# Glycine transferase (Bacteroidota) minibinder: interface notes

Target, glycine transferase from Bacteroidota: MANTDAIAVMQPYVFPYIGYFQLINAVDVFVLYDDVNFIKGGWINRNRILLKEEDHTFTISCKKISSFSRINEIEANFTEKDKQKFLKKIEQSYIKAPYFKEAFAVVKEGLNGENQYIAEMCKKSISSVLGYLDIDTKLTVSSVEFSDTLGMGRADRLIEMTKRSGKSMYINVIGGKELYDKEYFEQNGVELSFIKSDSTIQYKQFDNDFVPWLSIIDVMMFNSKEEIKQMLTQYTLI

Starting binder, an 81-residue minibinder: MTEEEKELMKKIDKKFERDLKEFAKLAERNPLNAEVMLLAFYEEVSNEFDEAGIDYKKLEDEFDEIHEKQLEKFEKLLEER

Backbone model:
């Protein structure tokens, strides 16, 4: 059972890597951390797909990016023309993939409607995939639900979000293991766990050697919905 | 920039150099690890500005230049892995 009365908190990313969805699937409540600093050159507005069977980074252009702006303050520069150009790139890259029809519909749905703020674009991309994969996790937004906690220290804010959500466990990606102390969380009434994705997740793409770490878009193009649901459980908690 | 501001930028540049090298080691197979570590890094940098009593907006361009340089190094470190 992946769900353990838990919460996770992570910055909104556009069509993120499958590990992001493993984290969402592992918790009851997932908080999109949209009121922390925008990471310039990170994965909020960028991700990787195949193009001509090789790794290719796409970027959603943003207006006036500053390293100290909050993610929710950043406007996307993503016109209807940019949307059509992006969709054409996805089509050119993946038209021959076995699940193109289904995956492309999810991508289009994730970009539907207004695309004014990057954080909302990320949220829509994540929500479209969650709907497709039948993931029931409650999706919340830190700037909406937890704005009054902004002045707290990093660990204390996570503990507060966990308690306020009525949960007993906070799950972080394994990369945060050096940042957070299990004893400190436990002293404050919250169990801390770290999720580690199974490094053996691979699947067949085209005739290329497997290119890892790509957007969920790539995963959906080459795997059935059922296969992806199995991949969502291929992690350990430590 | 004042001398205090120059010293802060040097401190931040050294922090980038040290921390990104460690982040690359820890982000081996999971790009989520790199992004989480960068979030924590920015919180620490913000604390350095606050402790120095220096408004980061005054030095935004200088910080962004260091940031772009160090991100290029980080991406190269990831590619080498």
């Amino acid at each position: 059972m992946a769900n353990t009365d838990a919460i996770a908190v992570m910055q909104p990313y556009v069509f993120p890597y499958i590990g992001y969805f493993q984290l969402i699937n592992a918790v009851d409540v997932f908080v999109l951390y949209d009121d922390v600093n925008f990471i310039k050159g990170g994965w909020i507005n960028r991700n990787r797909i195949l193009l001509k069977e090789e790794d290719h980074t796409f970027t959603i252009s943003c207006k006036k990016i500053s390293s100290f702006s909050r993610i929710n303050e950043i406007e996307a520069n993503f016109t209807e023309k940019d949307k059509q150009k992006f969709l054409k790139k996805i089509e050119q890259s993946y038209i021959k993939a076995p699940y193109f029809k289904e995956a492309f519909a999810v991508v289009k749905e994730g970009l539907n409607g207004e695309n004014q703020y990057i954080a909302e674009m990320c949220k829509k991309s994540i929500s479209s995939v969650l709907g497709y994969l039948d993931i029931d996790t409650k999706l919340t937004v830190s700037s909406v639900e937890f704005s009054d906690t902004l002045g707290m220290g990093r660990a204390d804010r996570l503990i507060e979000m966990t308690k306020r959500s009525g949960k007993s466990m906070y799950i972080n990606v394994i990369g945060g293991k050096e940042l957070y102390d299990k004893e400190y969380f436990e002293q404050n009434g919250v169990e801390l766990s770290f999720i580690k994705s199974d490094s053996t997740i691979q699947y067949k793409q085209f005739d290329n050697d497997f290119v890892p770490w790509l957007s969920i878009i790539d995963v959906m193009m080459f795997n059935s919905k059922e296969e992806i649901k199995q991949m969502l459980t291929q992690y350990t908690l430590i | 920039m004042t001398e205090e501001e120059k010293e802060l930028m040097k401190k931040i540049d050294k922090k980038f150099e040290r921390d990104l090298k460690e982040f690359a080691k820890l982000a081996e197979r999971n790009p989520l690890n790199a992004e989480v570590m960068l979030l924590a890094f920015y919180e620490e940098v913000s604390n350095e500005f606050d402790e120095a009593g220096i408004d980061y907006k005054k030095l935004e361009d200088e910080f962004d230049e260091i940031h772009e340089k160090q991100l290029e190094k980080f991406e190269k470190l990831l590619e080498e892995r």

Both the structures and the changes in binding described here were computed, by a model that scores predicted interfaces; nothing was measured.

## Helix 3 facing the target's Ser66 to Phe68 loop

The first round made the mutation Glu60Lys in helix 3 of the binder, and predicted binding became weaker. In the parent, Glu60 hydrogen-bonded to the target's Ser66. With Lys60 the model could not settle on a reliable pose, so the fate of that contact is unknown. One plausible reason is charge: the target's Lys40 also faces helix 3, and a second positive group nearby would be unwelcome. The starting design remained the parent.

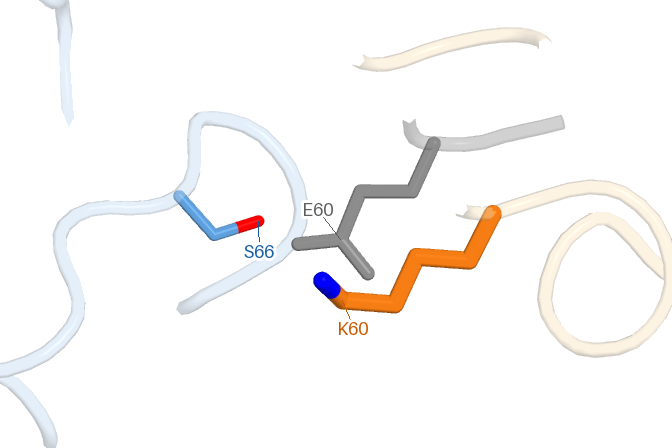
Close-up of Glu60Lys on the binder, with the old side chain in gray, the new one in orange and the target's Ser66 in blue. Each close-up shows one of several predicted models, with close polar atoms joined by dashes; some don't hold up in repeat predictions, and the text doesn't count them.

Phe63Tyr came next, one helical turn further along, and this variant was predicted to bind more tightly. Phe63 had packed on the target's Ser67 and Phe68. Tyr63 kept the packing on Phe68 and hydrogen-bonded to Ser67. The likely benefit is that tyrosine stays aromatic for Phe68 while offering a polar group to the serine. Elsewhere the exchange was mixed: the binder's Tyr42 gained a hydrogen bond to the backbone of the target's Lys40, while Glu43 lost its packing on the target's Arg154. Tyr63 was carried forward.

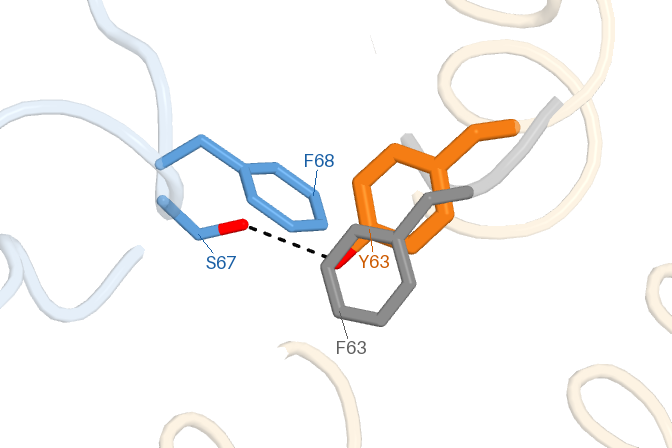
Close-up of Phe63Tyr on the binder, with the target's Ser67 and Phe68.

## Helices 2 and 3 across the target's face

Leu32Ser, near the start of helix 2, was predicted to be damaging. Leu32 had packed against a broad group of target residues: Met10, Tyr13, Tyr17, Gly19, Tyr20 and Val173. Ser32 kept only Tyr17, and the new Tyr63 also lost its hydrogen bond to the target's Ser67. The small, polar serine probably gave up too much greasy contact here. Leu32 stayed.

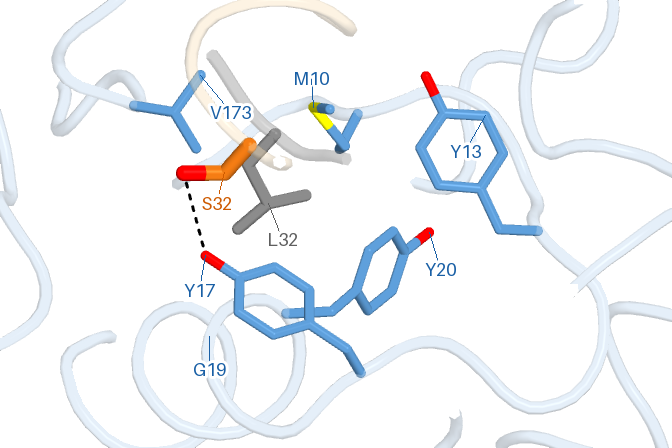
Close-up of Leu32Ser on the binder, with the target's Met10, Tyr13, Tyr17, Gly19, Tyr20 and Val173.

In the following round His67Phe was tried on helix 3, and predicted binding was again weaker. His67 had packed on the target's Lys40. No reliable pose emerged for Phe67, so its contacts can't be read. Phenylalanine does lack the polar groups of histidine, which may matter beside a lysine and a serine. The parent was unchanged.

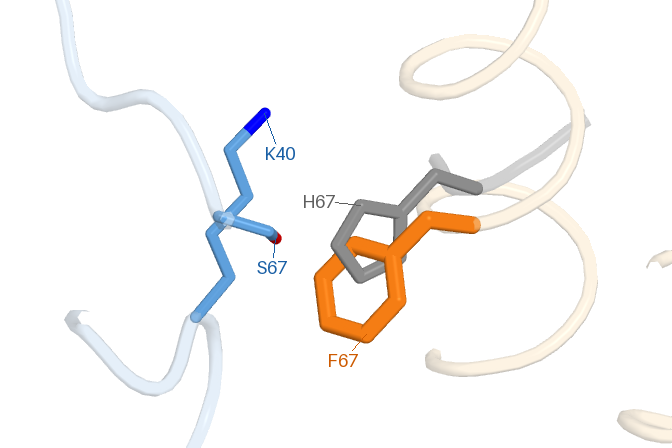
Close-up of His67Phe on the binder, with the target's Lys40 and Ser67.

Two mutations were then made together, Ser46Met on helix 2 and Glu75Asp on helix 3. The pair was predicted to bind much more weakly. In the parent, Ser46 packed on the target's Phe68 and Glu75 formed a salt bridge with the target's Arg46. Aspartate keeps the charge but is shorter, so it may reach the arginine less well. The variant had no dependable pose, and the round cannot say which mutation did the harm. Neither was kept.

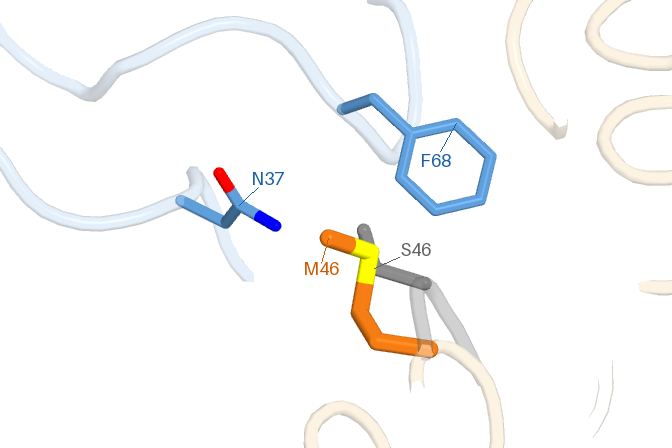
Close-up of Ser46Met on the binder, with the target's Asn37 and Phe68.

Glu35Lys on helix 2 and Glu68Tyr on helix 3 were also tested as a pair, and predicted binding fell sharply. Glu35 had packed on the target's Met10, whereas Glu68 made only marginal contact with the target's Lys40. The two mutations together removed two negative charges and added a positive one, a poor trade if the nearby lysine matters. With the pose uncertain, the blame can't be divided. The Tyr63 design was still the parent.

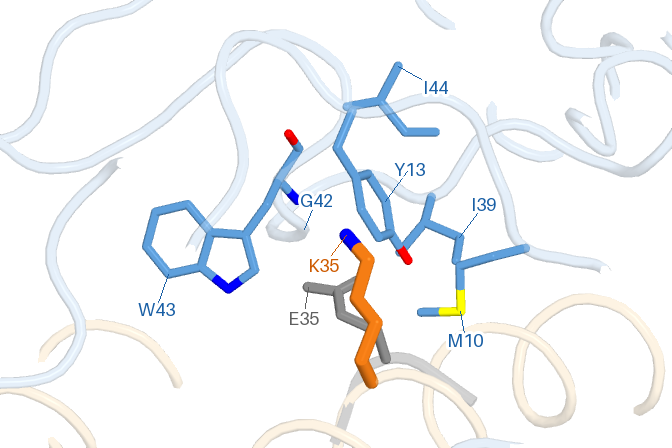
Close-up of Glu35Lys on the binder, laid onto the earlier design's pose, with the target's Met10, Tyr13, Ile39, Gly42, Trp43 and Ile44.

## The loop before helix 2, and Leu71

Asn30Gly, in the loop between helices 1 and 2, was paired with Ser46Asp on helix 2. Together they were predicted to be advantageous. Asn30 had packed on the target's Trp213, and Gly30 kept only light contact with Trp213 and Tyr17. Ser46 had packed on the target's Phe68, while Asp46 hydrogen-bonded to the target's Asn37. Nearby, the binder's Asn33 gained a hydrogen bond to the backbone of the target's Gly175. The new polar partner for Asn37 may have helped, but the round does not separate the two changes. Both went into the new parent.

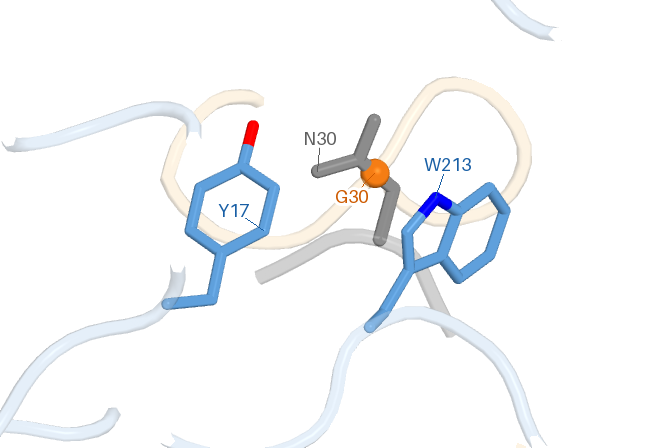
Close-up of Asn30Gly on the binder, with the target's Tyr17 and Trp213.

Leu71Glu, toward the end of helix 3, was predicted to be severely damaging. Leu71 had packed on the target's Lys40 and Gly41. Glu71 still packed on Lys40 and even hydrogen-bonded to the backbone of Gly41. On paper an acid beside a lysine looks favorable, so these contacts do not explain the size of the loss. The binder's Tyr42 did lose its hydrogen bond to the backbone of Lys40. Leu71 was retained.

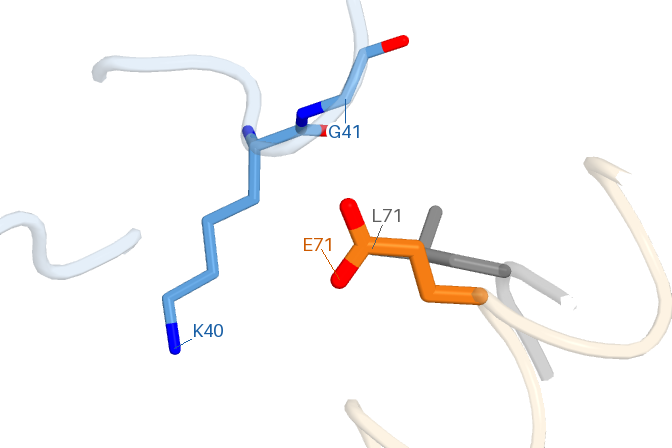
Close-up of Leu71Glu on the binder, with the target's Lys40 and Gly41.

## Position 32 and the start of helix 3

Leu32Ser was made again, now in the parent carrying Gly30 and Asp46, and this time predicted binding was stronger. Leu32 had packed on the target's Met10, Tyr13, Tyr17, Tyr20 and Val173. Ser32 held on to Met10, Tyr13 and Tyr17 and added a hydrogen bond to Tyr17. In the earlier attempt it had kept only the packing on Tyr17. The same serine thus seems to depend on its surroundings, paying off where it finds a polar partner and keeps more of its neighbors. Ser32 was adopted.

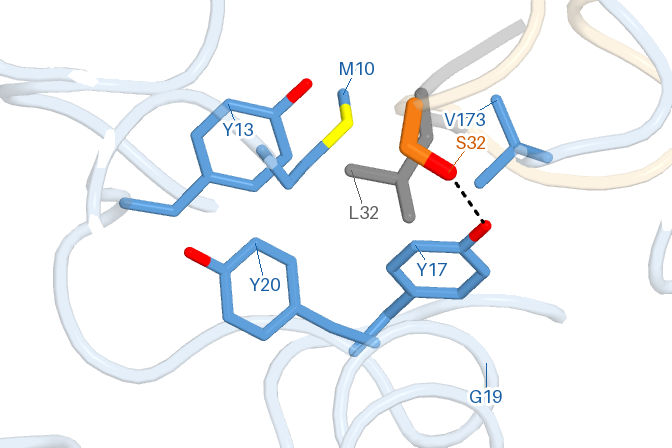
Close-up of Leu32Ser on the binder, with the target's Met10, Tyr13, Tyr17, Gly19, Tyr20 and Val173.

Lys57Trp, early in helix 3, led to much weaker predicted binding. Lys57 had no steady contact with the target, and Trp57 managed only a glancing one with the target's Ser66. Meanwhile the binder's Glu35 lost its hydrogen bonds to the target's Tyr13 and to the backbone of Trp43. A bulky aromatic that gains so little may simply have disturbed better contacts. Lys57 remained in the parent.

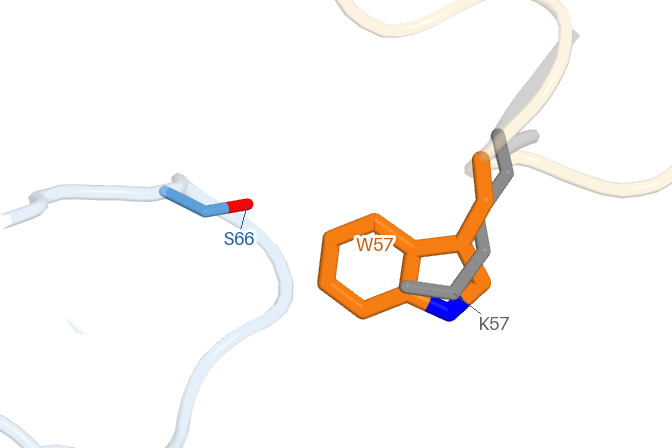
Close-up of Lys57Trp on the binder, with the target's Ser66.

## The target's Arg154, and the end of helix 1

Glu43Gln on helix 2 was predicted to be advantageous. Glu43 had formed a salt bridge with the target's Arg154, and Gln43 replaced it with a hydrogen bond. Losing a charge pair would normally be expected to cost something, so this contact alone does not account for the gain. The only other addition was packing of the binder's Leu39 on the target's Tyr33. Gln43 was carried forward.

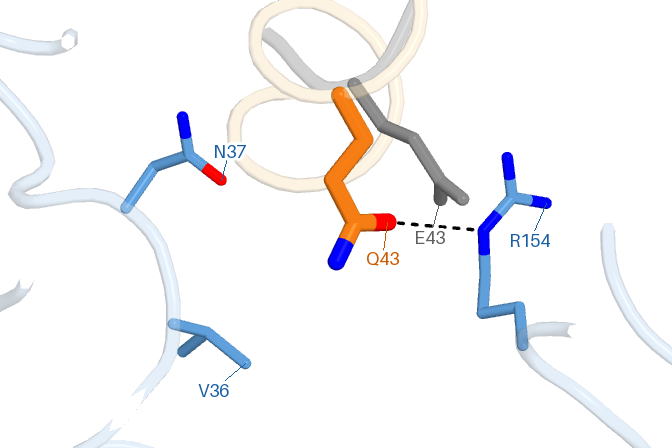
Close-up of Glu43Gln on the binder, with the target's Val36, Asn37 and Arg154.

Arg29Leu, at the end of helix 1, was combined with Asp46Ser, which restored the original serine on helix 2. The pair was predicted to bind more tightly than the parent. Arg29 had packed on the target's Ile174 and Lys196, with its positive charge close to that of the lysine. Leu29 made only light contacts there, but removed the like charge, which may have been a relief. Ser46 kept the hydrogen bond to the target's Asn37 that Asp46 had made. The two effects were not isolated, and both mutations joined the parent.

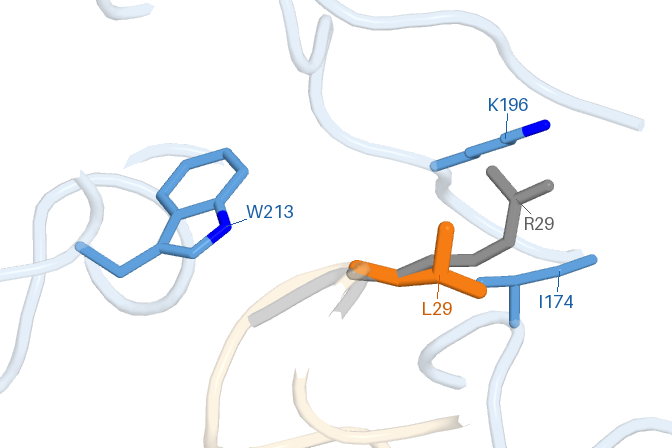
Close-up of Arg29Leu on the binder, with the target's Ile174, Lys196 and Trp213.

## Helix 3 around the target's Phe68

Tyr56Lys and Leu71Met, both on helix 3, were introduced together and predicted to be tolerated, with binding about level with the parent. Lys56 still packed on the target's Phe68, as Tyr56 had. Met71 packed on the target's Gly41, where Leu71 had packed on Lys40. Both replacements kept some contact, which fits the flat result, although one could have masked the other. With no improvement, the parent stood.

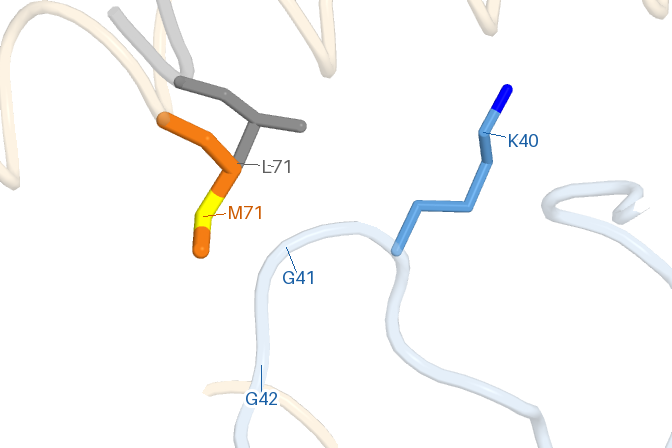
Close-up of Leu71Met on the binder, with the target's Lys40, Gly41 and Gly42.

Glu22Gln on helix 1 and Tyr56Trp on helix 3 followed, and the combination was predicted to bind more weakly. Glu22 had no steady contact with the target, and Gln22 only brushed the target's Glu178. Trp56 packed on Phe68 just as Tyr56 had. The larger aromatic ring therefore brought no new partner, while the binder's Val36, Leu39 and Tyr42 each lost a packing contact. Which mutation was responsible remains open, and neither was kept.

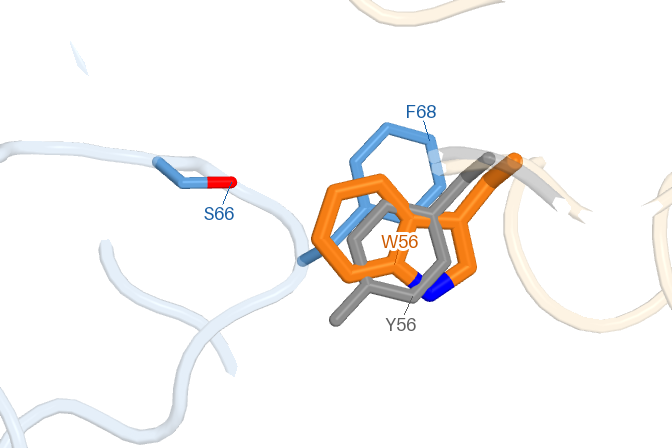
Close-up of Tyr56Trp on the binder, with the target's Ser66 and Phe68.

Tyr56Lys returned alongside Lys57Trp, and predicted binding was weaker than the parent's. Lys56 again packed on the target's Phe68, and Trp57 now packed on both Ser66 and Phe68. Those added contacts did not rescue the pair. The binder's Tyr42 lost its hydrogen bond to the backbone of the target's Lys40, a polar contact that may have been worth more. The parent was not replaced.

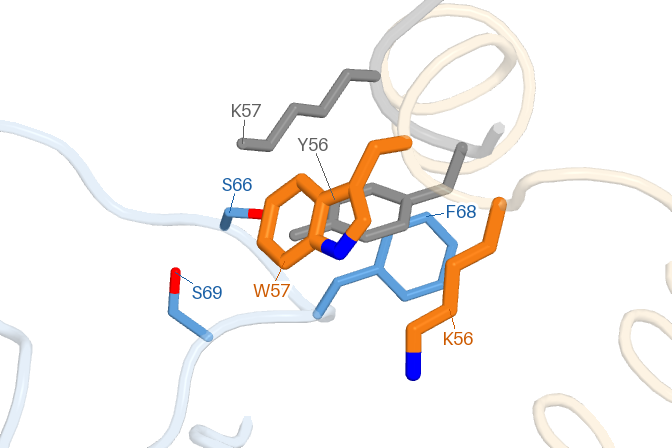
Close-up of Lys57Trp and Tyr56Lys on the binder, with the target's Ser66, Phe68 and Ser69.

## The best design

The best design was the parent left by the Arg29Leu and Asp46Ser round. It differs from the start by Arg29Leu, Asn30Gly, Leu32Ser, Glu43Gln and Phe63Tyr, and its predicted binding is far stronger.

Final binder: MTEEEKELMKKIDKKFERDLKEFAKLAELGPSNAEVMLLAFYQEVSNEFDEAGIDYKKLEDEYDEIHEKQLEKFEKLLEER

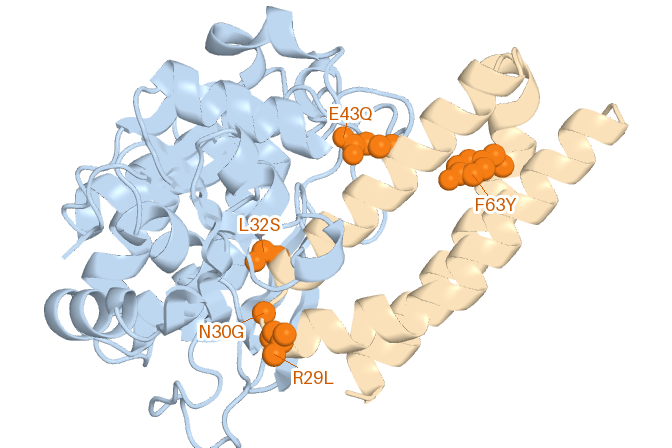
The whole final complex, with the target in pale blue, the binder in pale orange and the side chains that differ from the start as orange spheres.

## What this target wants from a binder

The predictions favor a helix 2 that mixes greasy and polar side chains. Val36, Leu38, Leu39 and Tyr42 of the binder cover the target's Met10, Val173 and the Tyr33 to Lys40 stretch, while Asn33 and Glu35 hydrogen-bond to its backbone. Glu35 looks worth keeping, though its lysine swap was tested only alongside another mutation. Position 32 can take serine, but only in a suitable setting. Position 46 seems to suit a small polar residue that can reach the target's Asn37.

On helix 3, the model favors tyrosine at 63, glutamate at 60 and histidine at 67. Position 71 wants a greasy side chain: glutamate was heavily penalized, and methionine was tolerated alongside another change. Tyr56 is best left alone, since neither lysine nor tryptophan improved on it in combination. Acidic residues at 64, 68 and 75 pair with the target's Lys40 and Arg46.

Three things are best avoided: extra positive charge near the target's Lys40 or Lys196, tryptophan at position 57, which fared badly both alone and in a pair, and the assumption that more contacts mean stronger predicted binding. The predicted gains at 29, 30 and 43 came with lighter or less charged contacts, and the first two were never tested alone.